# Mutating a minibinder against a bacterial methyltransferase DNA binding domain protein

The target was a bacterial methylated-DNA-[protein]-cysteine S-methyltransferase DNA binding domain-containing protein.

Target sequence: MMSKTWLEKYNNSKDPVVKTIDKPWLGFREGSKMLISSPAEIDDYIRKIPAGKTVTVEKLRKDLAIKHGADFTCPLTTGIFLRIVAEKSFEELNKDKIEVAPFWRIIDPGSKLASKLSFGPDFIVQMRKKSV

Starting minibinder: MNEEKRKLLKIYLKHNPGQPSPEMLDEILENDAVEVEDIFDELGEMSGDDYEEILEKAEKEAEEN

In silico complex, binder last:
């Protein structure tokens, strides 16, 4: 009944796994390999983006697919996991934690994902202006 | 609660080319970090439909099939 917190979703996720798609999807043929990543893996990736730099979600998906020997990374779970990381990291910032995943470096403030964040996209704009 | 929504979502996926298969949905939902409502949101971004539009389409398709 009760909704899980963002931290609970983060902690309850499974390890990344590669699955085989059973029909053509996103320009990939049946039998192509699809990565379902994890919030923790995406968090780790984001922490490696240097201050003052940005990376697209598409590049993250490509890099993670290559890491796992997959043909692509699932866009559905990537969006879901990115939100989990962003919301959890924002809660950590509110508790004065110094080192959080710098999600503003990957989430475009003009994206639909940014519009769904509980704190709104303006936070991303401001953090990007600070070159942090 | 989620079983009915999961069934409707599978019907939607079965009748909407360009979306993942119902079987792929089951693979995605094996992860406890993923909820059925999250899938509705993400599919809405891909199709331009919101949660309730997707649900209405699934119900209509279930009645027609």
């Amino acid at each position: 009944m009760m909704s899980k917190t963002w931290l609970e979703k983060y902690n309850n996720s499974k390890d990344p796994v590669v699955k085989t798609i059973d029909k053509p999807w996103l320009g990939f043929r049946e039998g192509s390999k699809m990565l379902i990543s994890s919030p923790a893996e995406i968090d780790d990736y984001i922490r490696k983006i240097p201050a003052g730099k940005t990376v697209t979600v598409e590049k993250l998906r490509k890099d993670l697919a290559i890491k796992h020997g997959a043909d692509f990374t699932c866009p559905l779970t990537t969006g879901i996991f990115l939100r989990i990381v962003a919301e959890k990291s924002f809660e950590e910032l509110n508790k004065d934690k110094i080192e959080v995943a710098p999600f503003w470096r990957i989430i475009d403030p003009g994206s639909k994902l940014a519009s769904k964040l509980s704190f709104g996209p303006d936070f991303i704009v401001q953090m990007r202006k600070k070159s942090v | 609660m989620n079983e009915e929504k999961r069934k409707l979502l599978k019907i939607y996926l079965k009748h909407n080319p360009g979306q993942p298969s119902p079987e792929m949905l089951d693979e995605i939902l094996e992860n406890d970090a993923v909820e059925v409502e999250d899938i509705f949101d993400e599919l809405g971004e891909m199709s331009g439909d919101d949660y309730e539009e997707i649900l209405e389409k699934a119900e209509k398709e279930a009645e027609e099939n």

All structures and binding outcomes here were predicted by computer, and none was measured in an assay.

## Step 1: E30A and D32P

Binder E30 had a salt bridge to target K19 and a backbone hydrogen bond to target K14, while binder D32 had one to target K4. The binding prediction for the pair was a gain, making it the current lead.

Both backbone bonds survived, the salt bridge went, and P32 packed against target N12 and K14. Proline may have stiffened the loop in a useful shape, though neither mutation was tested alone.

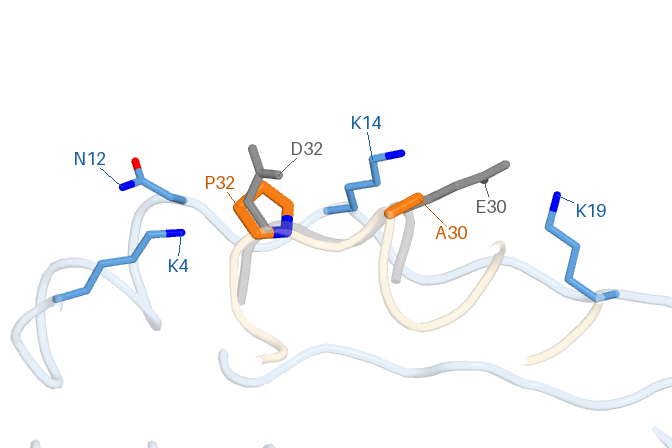
D32P and E30A near target K4, N12, K14 and K19, with old side chains gray, new ones orange and target residues blue. Each close-up shows one of several predicted models, with close polar atoms joined by dashes; only those that persist from model to model count as bonds in the text.

## Step 2: N31R, E35K and D38E

Binder N31 lay against target S13, K14 and F81 and hydrogen-bonded to that lysine's backbone. Binder E35 touched target K9, and binder D38 touched target I80. The variant was predicted to lose much of its affinity.

No reliable pose emerged. Added positive charge beside target lysines was a plausible cause, as was crowding at N31's position.

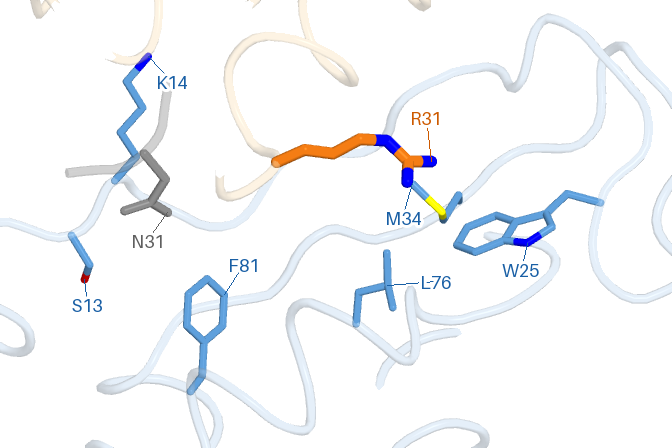
N31R laid onto the earlier design's pose, near target S13, K14 and F81.

## Step 3: P32M and D41S

Binder P32 contacted target K4, N12 and K14, and helical D41 only grazed target K116. Predicted binding deteriorated versus the current lead.

M32 kept only the contact with target N12, while S41 hydrogen-bonded to target K116. That bond may not have made up for a more flexible, less well anchored loop.

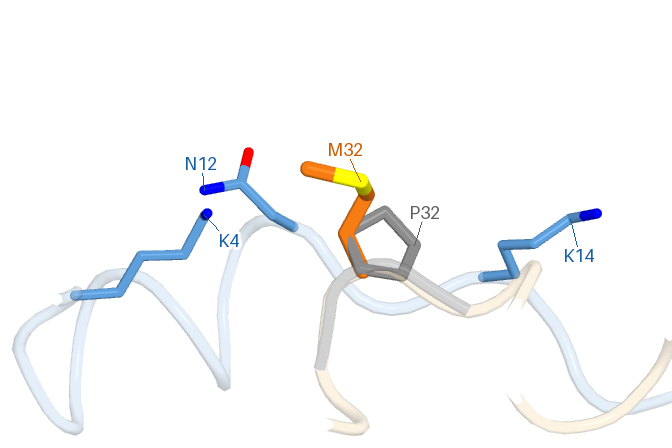
P32M with target K4, N12 and K14.

## Step 4: E42I and E45W

Binder E42 rested on target L76, G79 and I80, and binder E45 on target K112. Both formed salt bridges to target K116. Introducing these mutations brought a decline in predicted binding.

I42 kept the packing and W45 touched target K112 and L113, but both bridges vanished, even as binder D41 found target R83. This lysine-rich edge probably preferred acids to extra hydrophobic surface.

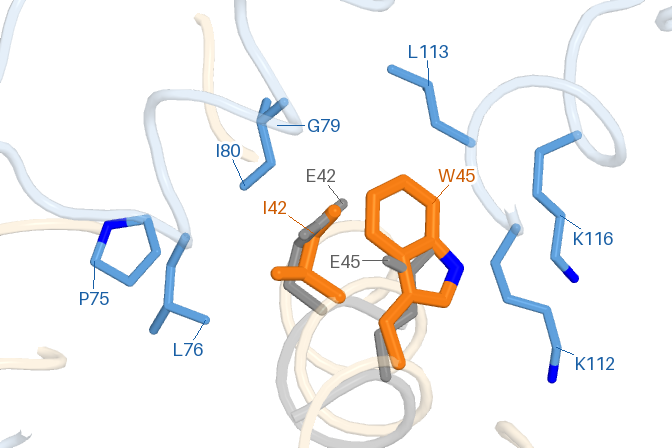
E42I and E45W among target L76, I80, K112, L113 and K116.

## Step 5: Q19L and I28L

Binder Q19 brushed target K23 and W25 from a loop, and helical I28 sat on target T77. The modelled grip neither tightened nor loosened, so the current lead stayed.

L19 remained peripheral, and L28 added target I36. Target F81 traded binder N31 for A33, so the small shifts may have cancelled out.

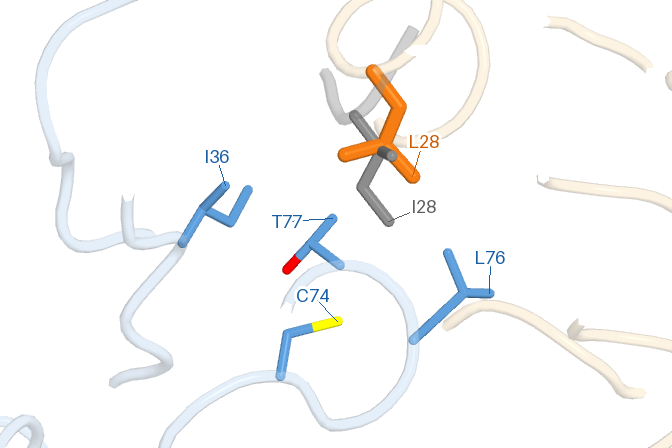
I28L with target I36, C74, L76 and T77.

## Step 6: P20Y, I28Y and A30E

Binder P20 leaned on target W25, binder I28 on target T77, and binder A30 bonded through its backbone to target K14. The predicted result was a loss.

Y20 added target L76, Y28 spread onto target M34, I36, C74 and L76, and E30 swapped the backbone bond for a salt bridge to target K14. However, binder S21, M24 and N31 each gave up packing, suggesting that the bulky rings displaced their neighbours.

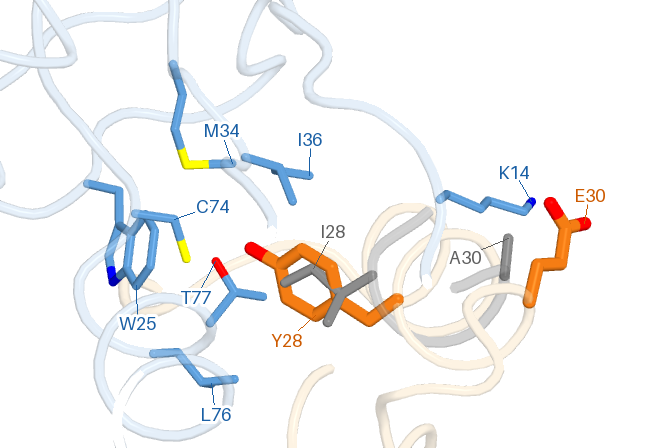
I28Y and A30E with target K14, M34, I36, C74, L76 and T77.

## Step 7: L13V, Q19E and E45D

Binder L13 and Q19 made only glancing contact near target K23, while binder E45 met target K112 and K116. The variant was predicted to gain affinity and became the current lead.

V13 stayed marginal, and D45 preserved the packing and salt bridge. Binder E19 and P17 made backbone hydrogen bonds to target K23, and binder M24 shifted from target M34 to W25. Better loop seating was a likely contributor, though no single mutation could be credited.

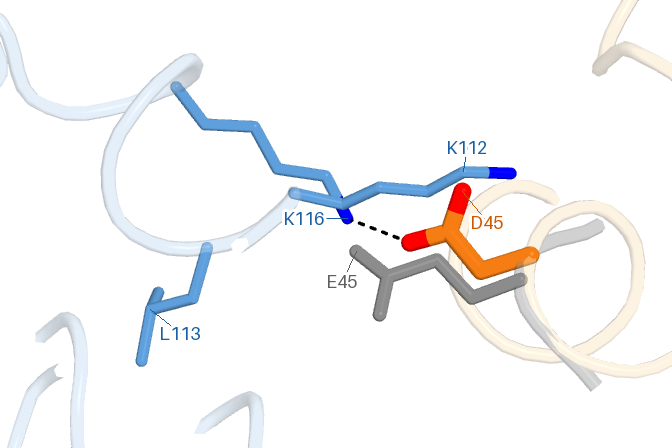
E45D with target K112, L113 and K116.

## Step 8: E27D and E35D

Binder E27 packed and formed a salt bridge with target K19, while binder E35 now hardly reached target K9. Predicted binding held steady, and the current lead was kept.

D27 still packed but lost its bridge, whereas D35 gained one to target K9. The exchange apparently came out even.

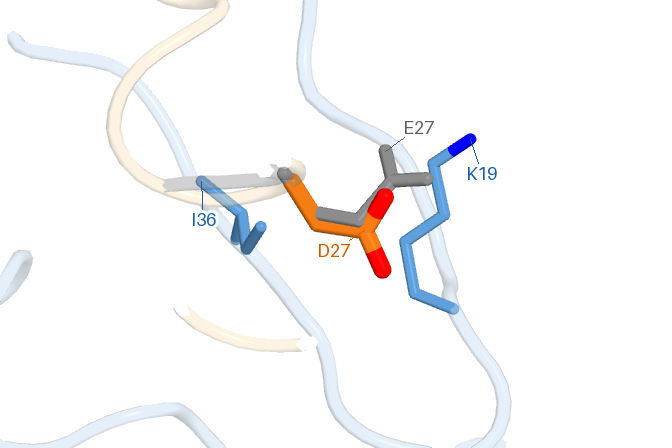
E27D with target K19 and I36.

## Step 9: E19W and M46I

Binder E19 had its backbone bond to target K23, and helical M46 covered target P75 and L76. These mutations brought a drop in computed binding.

W19 kept the bond and reached target L76, but I46 lost target P75. Binder P17's bond and M24's contact with target W25 also disappeared. Tryptophan may have unsettled the loop, or isoleucine may have lacked methionine's reach.

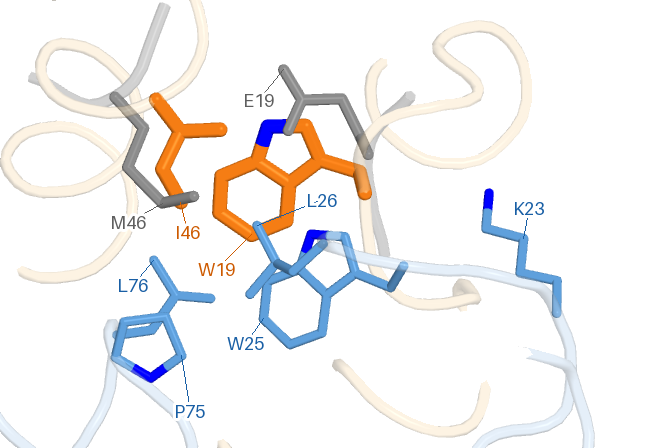
M46I and E19W with target K23, W25, P75 and L76.

## Step 10: I39V and L43I

Within one binder helix, I39 skimmed target L76 and I80, and L43 packed on target L76. The modelled grip tightened, and this became the current lead.

V39 and I43 touched the same residues as before, so the contacts did not explain the gain.

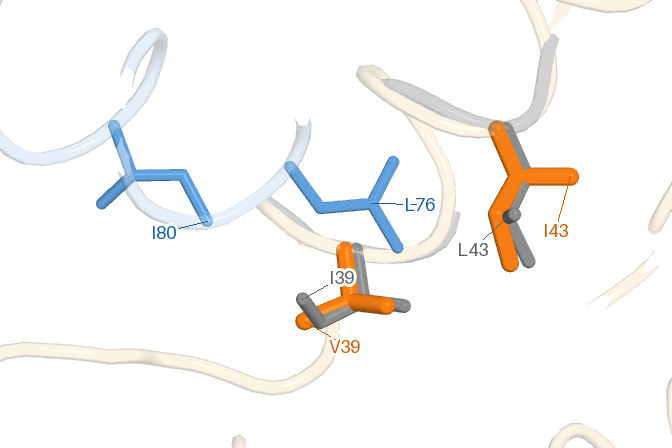
I39V and L43I with target L76 and I80.

## Step 11: V34E and E42P

Binder V34 sat against target F81, and binder E42 spanned target L76, G79, I80 and K116. The prediction was a large loss of binding.

The model found no dependable pose. Either mutation could have been responsible, since one put a charge against an aromatic ring and the other put proline inside a helix while removing a salt bridge.

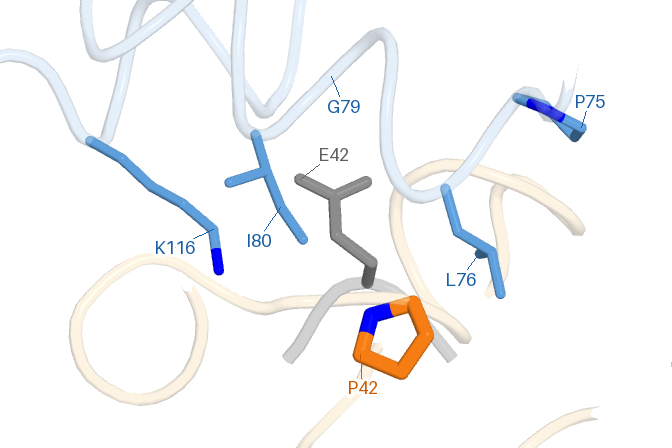
E42P with target L76, G79, I80 and K116.

## Step 12: I28L, A30G and A33L

Binder I28 touched target C74 and T77, binder A30 had its backbone bond to target K14, and binder A33 met target S13. The variant was expected to lose affinity.

L28 traded target T77 for I36, and L33 reached widely, including target P39, F81 and I84. Yet G30 lost its bond, as did binder N31. Since I28L had appeared in a neutral step, glycine's flexibility or L33's bulk seemed likelier to have disturbed the loop.

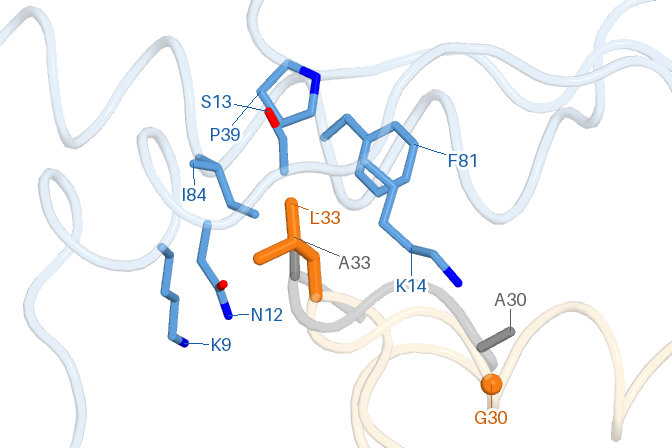
A33L and A30G with target S13, K14, P39, F81 and I84.

## Step 13: P32E, V34N and V39Y

Binder P32 packed against target K14 and binder V34 against target F81, while binder V39 lay at the edge of target L76 and I80. Predicted binding deteriorated sharply.

No convincing pose remained. As in step 11, a polar residue had replaced V34, hinting that target F81 needed a nonpolar partner. Losing proline or adding tyrosine's bulk could also have mattered.

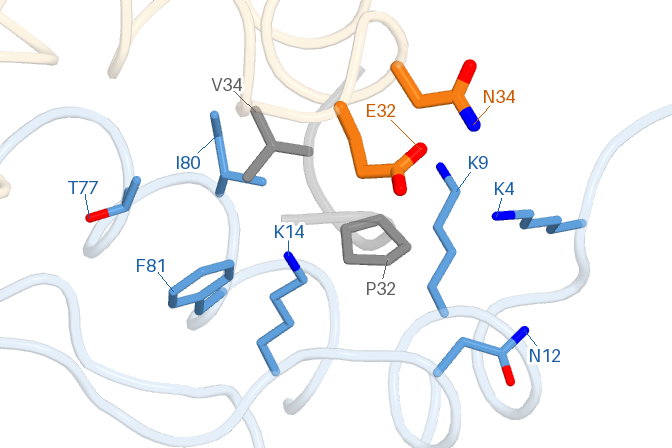
V34N and P32E laid onto the earlier design's pose, near target K14, I80 and F81.

## Step 14: E23D, E35D and E42D

Binder E23 sat near the like-charged target D22, binder E35 grazed target K9, and binder E42 contacted target L76, G79, I80 and K116. Shortening all three gave a decline in predicted binding.

D23 still faced the like charge, and D35 bridged to target K9. D42 kept its salt bridge but lost target G79 and I80, and binder I43 slipped off target L76. Glutamate's extra methylene at binder position 42 probably supplied useful packing.

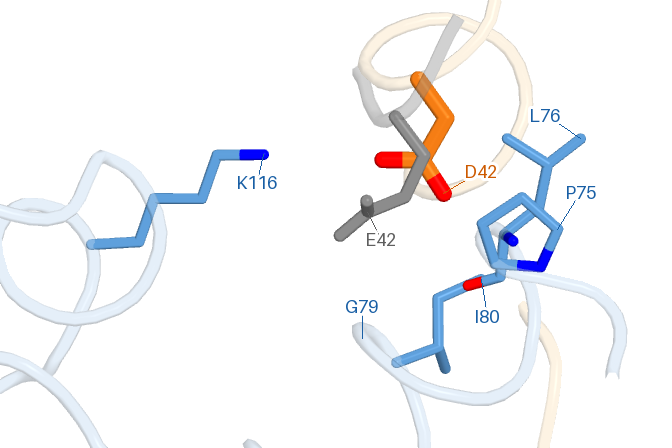
E42D with target L76, G79, I80 and K116.

## Step 15: G18D and E61L

Binder G18 made a backbone hydrogen bond to target W25, and binder E61 had no lasting target contact. The computed grip tightened, giving a new current lead.

D18 kept the bond, L61 stayed off the interface, and binder M24 moved from target K23 to D22. These contacts offered no clear explanation, although replacing glycine might have steadied the loop.

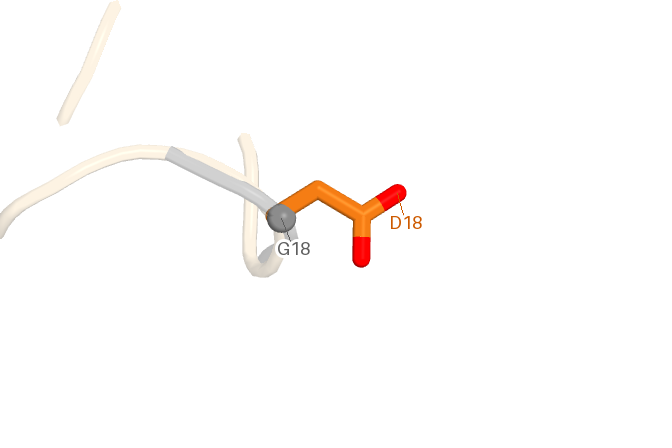
G18D, with no target residue close enough to be drawn.

## Step 16: P20R and S21N

Binder P20 rested on target W25, while binder S21 hydrogen-bonded to target D22 and packed on target K23. The binding prediction was a large loss.

R20 only skimmed target K23 and P24, while N21 bonded to the backbone of target K23 and touched target W25. Binder P17, D18 and E19 all lost their backbone bonds, suggesting that the loop had lost its fitted shape.

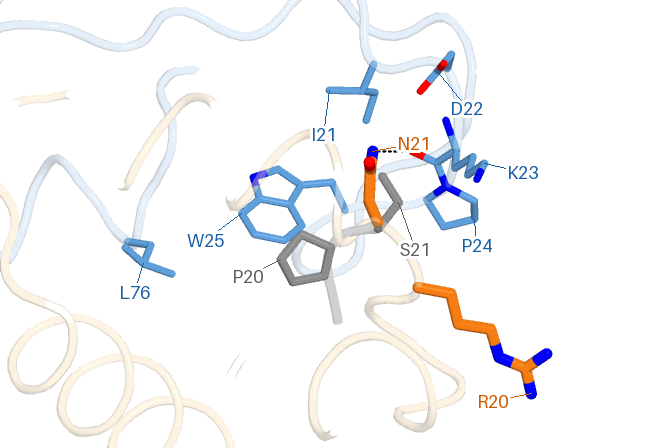
S21N and P20R with target D22, K23, P24 and W25.

## The resulting design

The best design came from step 15 and carried L13V, G18D, Q19E, E30A, D32P, I39V, L43I, E45D and E61L. It was predicted to bind far better than the start, with a confidently modelled interface.

Final sequence: MNEEKRKLLKIYVKHNPDEPSPEMLDEILANPAVEVEDVFDEIGDMSGDDYEEILEKAEKLAEEN

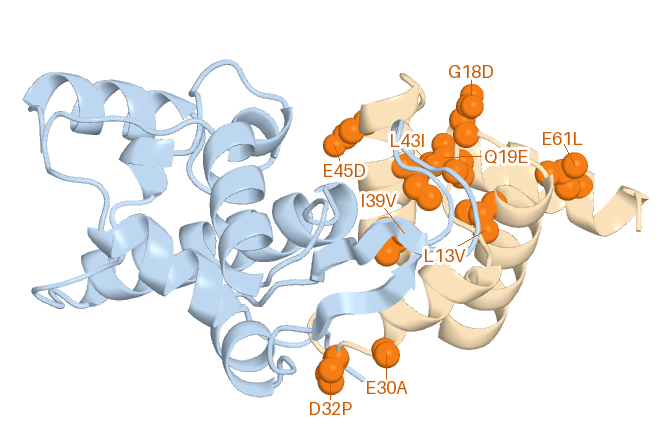
The whole final complex, with the target pale blue, the binder pale orange and side chains that differ from the start as orange spheres.

## What this target wanted

The predictions favored two well-seated binder loops, although grouped mutations left individual preferences uncertain. Binder residues 17 to 19 made backbone bonds to target K23 and W25, supported by P20 and a small, polar S21. In the other loop, N31 and P32 held the target's K14 region, flanked by alanines at 30 and 33, while nonpolar V34 covered target F81.

On the binder's helices, the predictions favored moderately sized hydrophobic residues: M24 by target I21 and W25, I28 by target C74 and T77, and I43 and M46 by target L76. Acids suited the target's lysines, with binder E27 at target K19 and binder D41, E42 and D45 at target K116. Binder position 42 did best as glutamate, which offered both charge and packing.

The predictions disfavored variants that replaced the loop prolines, put polar residues at binder 34, added positive charge near target lysines or broke a helix with proline. Bulky replacements often added contacts yet came with weaker predicted binding, so preserving loop shape and backbone bonds appeared to matter more than covering extra surface.